Minibinder variants against the Tlr1173 protein

The target was the Tlr1173 protein from Cyanophyceae.

Target sequence: MRHVNHTFLVDGGRWLLKGTWLEANQEPIPVTGRILVSYGQDDWFSMAAKITFADQVKPELLLQSRGKVELDEQVFTYVLQHSLLGRLEGEGWITPHAIVQQFILLGDVNRCTGFEHYWQLDANHYTLLSGIHNNHRLKHLLEATLERV

Starting binder sequence: PKLTDREIFERLRARFSDRLRAATPIEQVDLFLEMFDLAEAAGADDPFGVVWDVLDAAGAIEAVDREWREAFGL

Structure prediction before any mutation:
Amino acid sequence: MRHVNHTFLVDGGRWLLKGTWLEANQEPIPVTGRILVSYGQDDWFSMAAKITFADQVKPELLLQSRGKVELDEQVFTYVLQHSLLGRLEGEGWITPHAIVQQFILLGDVNRCTGFEHYWQLDANHYTLLSGIHNNHRLKHLLEATLERV
Amino acid sequence: PKLTDREIFERLRARFSDRLRAATPIEQVDLFLEMFDLAEAAGADDPFGVVWDVLDAAGAIEAVDREWREAFGL
Repeated sequence: MRHVNHTFLVDGGRWLLKGTWLEANQEPIPVTGRILVSYGQDDWFSMAAKITFADQVKPELLLQSRGKVELDEQVFTYVLQHSLLGRLEGEGWITPHAIVQQFILLGDVNRCTGFEHYWQLDANHYTLLSGIHNNHRLKHLLEATLERV
Repeated sequence: PKLTDREIFERLRARFSDRLRAATPIEQVDLFLEMFDLAEAAGADDPFGVVWDVLDAAGAIEAVDREWREAFGL
């Protein structure tokens, strides 16, 4: 099946993120966020996201990405500017029920990598699990839901 | 009368172009969100399209497209 209906990256839209940020030796921190996604007829997508921490001790996360989806294939490549991590590049796969992507931090000698896994619950809802590795150790996790708004 | 999307584009471009040209890609996220909210409040038929057109006119989209091409060899 070449066409995929779940479609967070390919349909575009406005998404509300609610979730929990986890890191070692710290209490879980509730987060909220806004994700704006556009997808052009030329198979380019763009995403802007802002994630706010409930206790306002941590700076907001700001993300801007742009990538290209291969026609008739379920893969994409992208670049990402991340306010905490810097410049990243990544790739992803779109399966019937999931969007699975991974990225690396450009120029980082500490081998920072990460992942984002979206699971479609229905046309307007996803769950998200994302994580960051540094020197092959898991440093941060985000567990969240996305709701189209 | 209600503003058209073209009129909203021109107002946002006038207000935000210099800030967009001076902004890093990260700073552009806050500007994008601000412009989106303004376009919605002004009653734009396609707030996404209006805001992306403002970014494109400021050269912000081309800069990120160039990064993608460099990263992936296309």

Every structure and binding effect described here was computed, not measured.

Round 1. According to the prediction, p.Asp30Trp made the binder worse at holding the target. On binder helix 2, Asp30 had formed a salt bridge with target Lys50 and touched Leu62, although it lay near the target's like-charged Glu60. The variant could not be placed reliably, so the cost of exchanging that salt bridge for a bulky ring was only an inference. The starting design remained the current lead.

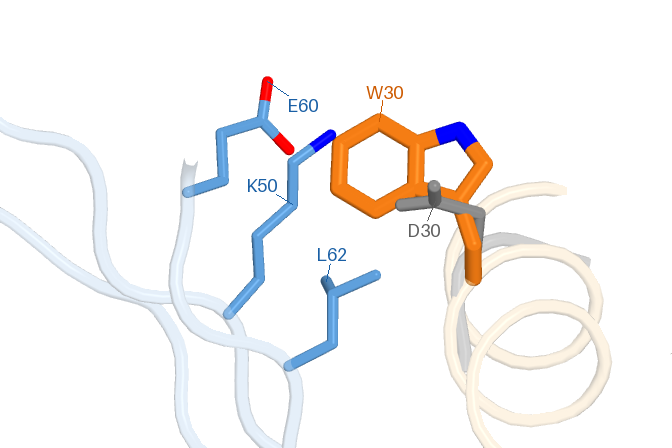
p.Asp30Trp overlaid on the earlier pose, with the old side chain gray, the new one orange, and target Lys50, Glu60 and Leu62 blue. The close-ups each come from a single predicted structure, whose polar contacts are dashed; the text counts only contacts that most of the models share.

Round 2. With p.Val29Ile, the binder was predicted to bind the target less avidly. Val29, on helix 2, had rested against target Leu62 and Gln64. An extra methyl group may have crowded that spot, but the variant gave no dependable binding geometry to check. Valine stayed.

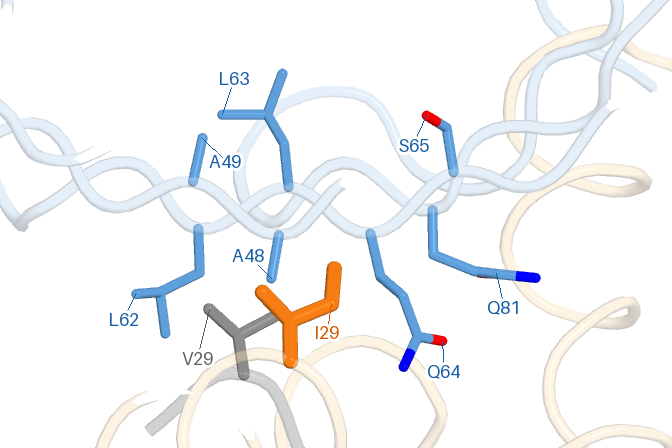
p.Val29Ile overlaid on the earlier pose, near target Ala48, Leu62 and Gln64.

Round 3. Adding p.Phe32Gln to the binder was expected to make binding far tighter. Phe32, on helix 2, had lain against target Leu36 and Ala48, whereas glutamine hydrogen-bonded to target Gln64 and Arg66. Binder Gln28 switched its hydrogen bond from target Gln64 to Arg66, and the backbone of binder Pro25 bonded to Gln64. An amide, able to donate and accept hydrogen bonds, probably suited these polar strand residues better than a ring. This variant became the current lead.

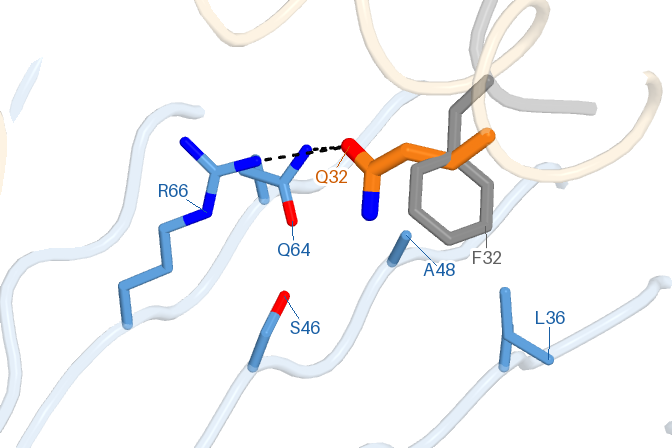
p.Phe32Gln with target Leu36, Ser46, Ala48, Gln64 and Arg66.

Round 4. Next came p.Leu33Met + p.Leu55Tyr, which tended to worsen predicted binding. On helix 2, Met33 kept leucine's contacts with target Arg34 and Lys50 and added Leu36, Ala48 and Ala49. On helix 3, Tyr55 pressed against and hydrogen-bonded to target Arg66, which leucine had only grazed. However, binder Pro25 lost its backbone bond to target Gln64, possibly offsetting the gains. Neither replacement could be blamed alone, and both were dropped.

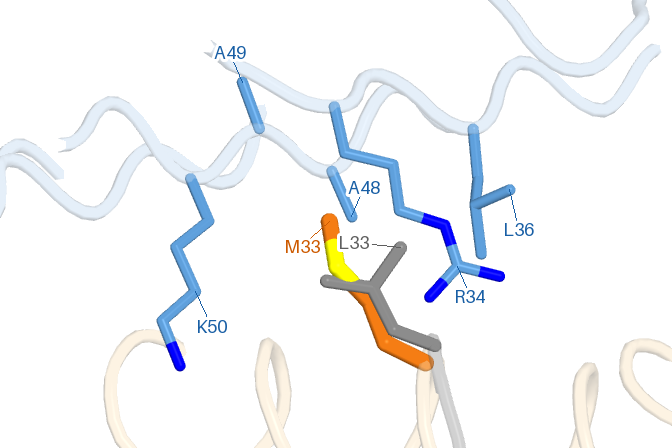
p.Leu33Met with target Arg34, Leu36, Ala48, Ala49 and Lys50.

Round 5. According to the prediction, p.Phe48Glu made the binder better at holding the target. Phe48, on helix 3, had leaned on target Gly13 and Leu36, while glutamate only brushed Gly13, Val37 and Ser38. Elsewhere, binder Gln32 gained a hydrogen bond to target Ser46, and binder Trp52 reached target Phe45. Removing the ring may have let these other residues settle. The replacement joined the current lead.

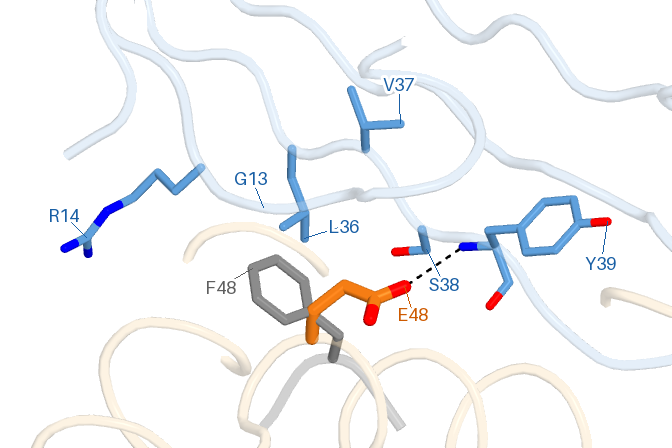
p.Phe48Glu with target Gly13, Leu36, Val37 and Ser38.

Round 6. With p.Ile26His + p.Val51Lys, the modelled binder held the target less avidly. His26, on helix 2, met the same target residues as isoleucine: Leu62, Gln81, His82 and Ser83. Position 51, on helix 3, skimmed target Leu36 before and after. Despite gains elsewhere, binder Pro25 and Val29 lost their packing against target Gln64, and binder Gln28 lost its bond to target Arg66. Polar groups beside the target's leucines may have been unfavorable, but the replacements were not tested separately. Neither was kept.

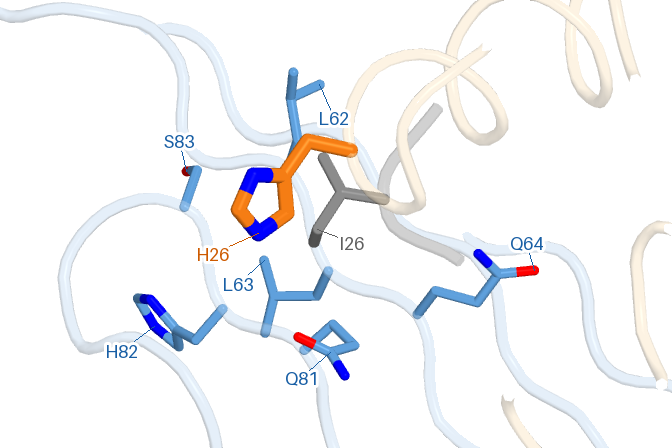
p.Ile26His with target Leu62, Gln81, His82 and Ser83.

Round 7. Adding p.Glu48Pro was expected to make binding about the same. Where glutamate had made only glancing contacts, proline sat against target Ser38 and bonded to it through the backbone. The closer contact brought no evident benefit, and Glu48 stayed.

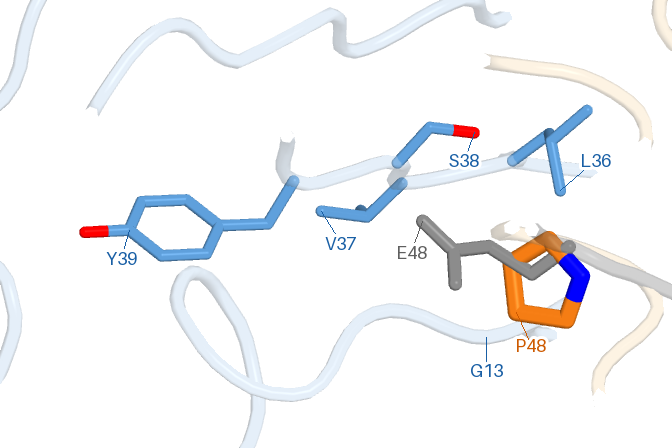
p.Glu48Pro with target Gly13, Val37 and Ser38.

Round 8. This round took up p.Leu33Val, which greatly worsened computed binding. Leu33 had lain along target Arg34 and Lys50, while valine scarcely reached Arg34 and Leu36. Binder Val29 and Asp30 also lost their packing against target Leu62 and Lys50, respectively. Valine is shorter and, being beta-branched, less suited to a helix, either of which could have loosened this stretch. Leucine was retained.

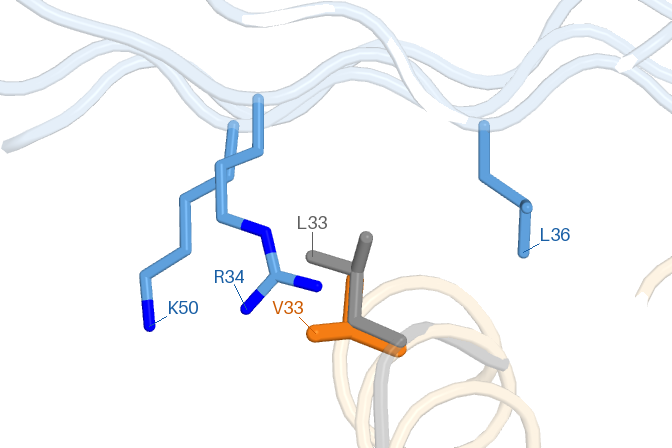
p.Leu33Val with target Arg34, Leu36 and Lys50.

Round 9. With p.Glu48Val, the binder was predicted to bind much as before. Valine fitted against target Gly13 and Ser38 more closely than glutamate had. Since glutamate, proline and valine fared alike, the earlier gain here probably came from removing phenylalanine rather than adding charge. The current lead was unchanged.

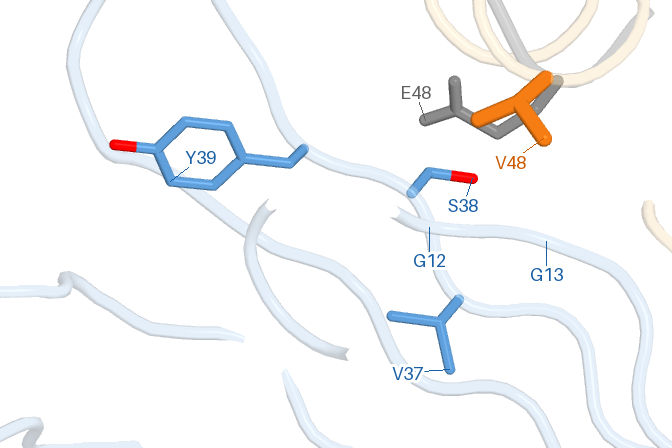
p.Glu48Val with target Gly13, Val37 and Ser38.

Round 10. Adding p.Phe36Ala + p.Asp65Lys was expected to make binding tighter. Ala36, on helix 2, still touched target Arg14 and Leu36, and Lys65, on helix 4, touched target Trp44 as aspartate had. Binder Asp37 lost a salt bridge to target Arg14, while binder Glu40 gained packing against that arginine. Binder Glu48 settled onto target Gly13 and made a backbone bond to target Ser38. The smaller residue may have allowed a closer approach, or the charge reversal may have helped. Both replacements entered the current lead.

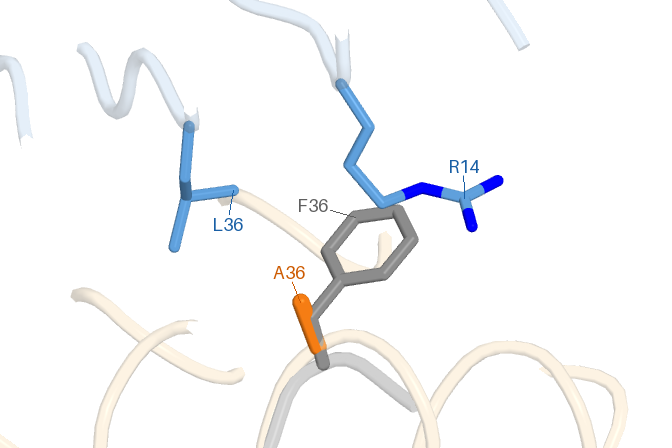
p.Phe36Ala with target Arg14 and Leu36.

Round 11. According to the prediction, p.Glu48Asp made the binder no better or worse at holding the target. In the current lead, Glu48 also reached target Leu36 and Arg14, forming a salt bridge with the arginine and a hydrogen bond to its backbone. The shorter aspartate kept only the contacts with target Gly13 and Ser38, while binder Lys65 gained a salt bridge to target Asp42. The lost contacts seemed either dispensable or compensated. Glu48 stayed.

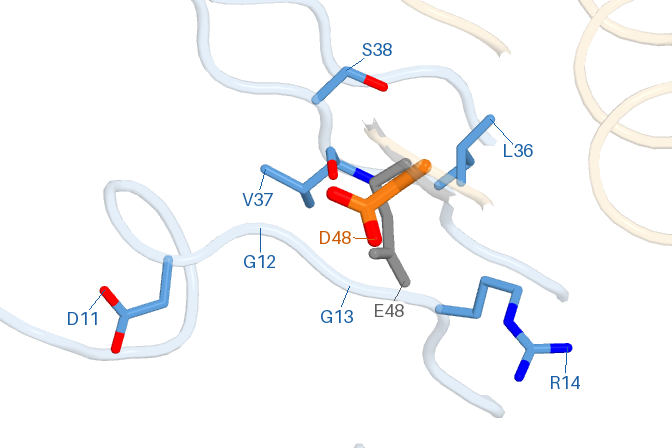
p.Glu48Asp with target Gly13, Arg14, Leu36 and Ser38.

Round 12. With p.Ala60Gln, the modelled binder held the target about as before. On helix 4, glutamine merely grazed target Arg66, as alanine had, so its amide found no firm target partner. Binder Ala36 lost contact with target Arg14, and binder Glu67 lost its hydrogen bond to target Gln81, without apparent cost. The replacement was not kept.

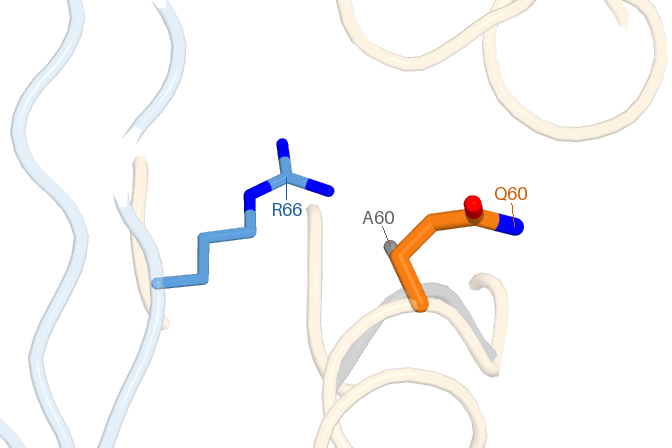
p.Ala60Gln with target Arg66.

Round 13. Adding p.Ala60Leu was expected to make little difference to binding. Leucine made no lasting target contact, suggesting that this position lay outside the working interface. The same Ala36 and Glu67 contacts disappeared, as did that of binder Ala71 with target Glu89. Alanine stayed.

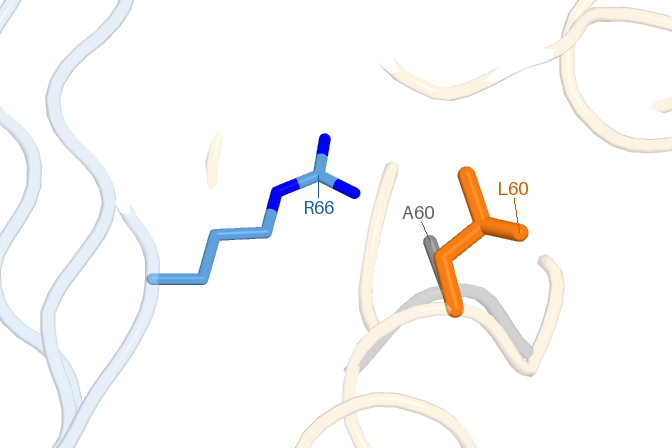
p.Ala60Leu with target Arg66.

Round 14. Next came p.Asp30Gln, which tended to leave predicted binding alone. Hydrogen bonds to target Lys50 and Glu60 replaced the salt bridge to Lys50, and the Ala36 and Glu67 losses recurred in the binder. A neutral polar side chain apparently served as well as an acid here. The current lead kept Asp30.

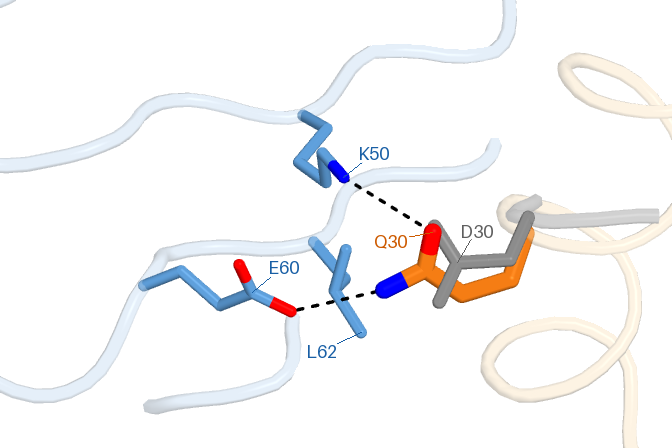
p.Asp30Gln with target Lys50, Glu60 and Leu62.

Round 15. According to the prediction, p.Leu33Phe left the binder about as good at holding the target. The ring kept contact with target Arg34, left Lys50, and spread over Ile35, Leu36, Ala48 and Ala49. Binder Trp68 gained packing against target Thr77, but binder Val51 lost target Leu36, alongside the recurring Ala36 and Glu67 losses. This position seemed to tolerate extra bulk without profiting from it. Leu33 stayed.

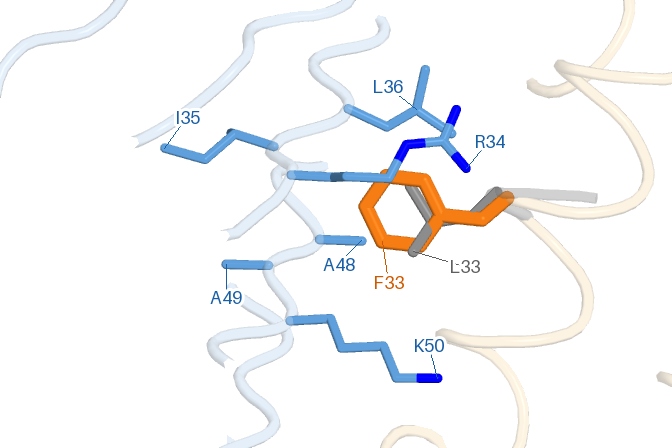
p.Leu33Phe with target Arg34, Ile35, Leu36, Ala48, Ala49 and Lys50.

Round 16. With p.Lys65Val, the binder was predicted to bind much as before. Valine touched target Trp44 as lysine had, while binder Trp68 gained target Gly67 and binder Ala36 lost target Arg14. Positive charge at position 65 thus appeared unnecessary, although removing aspartate might still have mattered in round 10. Lys65 stayed.

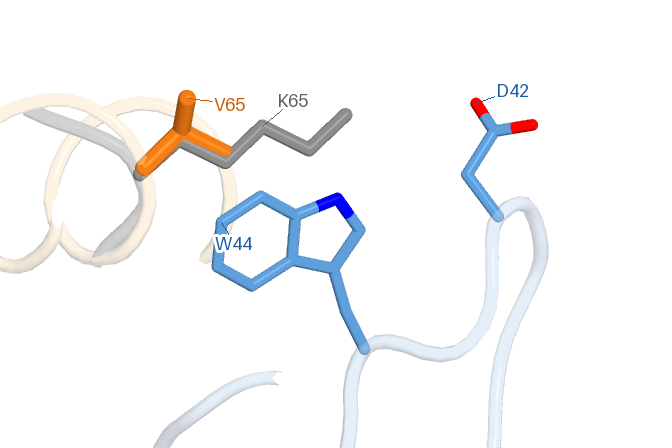
p.Lys65Val with target Asp42 and Trp44.

The best design overall carried p.Phe32Gln + p.Phe36Ala + p.Phe48Glu + p.Asp65Lys. Its predicted binding was far better than that of the starting design, and its interface was modelled with confidence.

Final binder sequence: PKLTDREIFERLRARFSDRLRAATPIEQVDLQLEMADLAEAAGADDPEGVVWDVLDAAGAIEAVKREWREAFGL

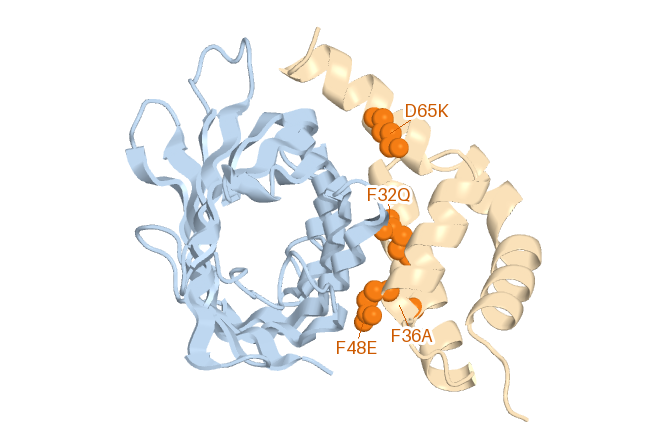
The final complex, with the target pale blue, the binder pale orange, and side chains that differ from the start as orange spheres.

The predictions favored a binder whose helix 2 matched the mixed polar and nonpolar face of the target's strands. The clearest preference was for Gln32, hydrogen-bonding to target Ser46, Gln64 and Arg66. Around it, they favored binder Ile26 and a compact Val29 against target Leu62, aspartate or glutamine at position 30 facing target Lys50, and leucine or phenylalanine at position 33, long enough to lie along target Arg34. Binder position 48 accepted several nonaromatic residues, and position 60 was indifferent to those tried. A small residue at 36 was favored together with a non-acidic one at 65.

Other binder residues carried the modelled interface but were never varied. Asp37 and Glu40 paired with target Arg34 and Arg14, and Glu67 with target Arg87. The binder's Trp52 and Trp68 lay against target Trp44, and its Phe72 against target Tyr78. The predictions argued against phenylalanine at binder positions 32 and 48, tryptophan at 30, isoleucine at 29 and especially valine at 33, as well as the pairs Met33 with Tyr55 and His26 with Lys51.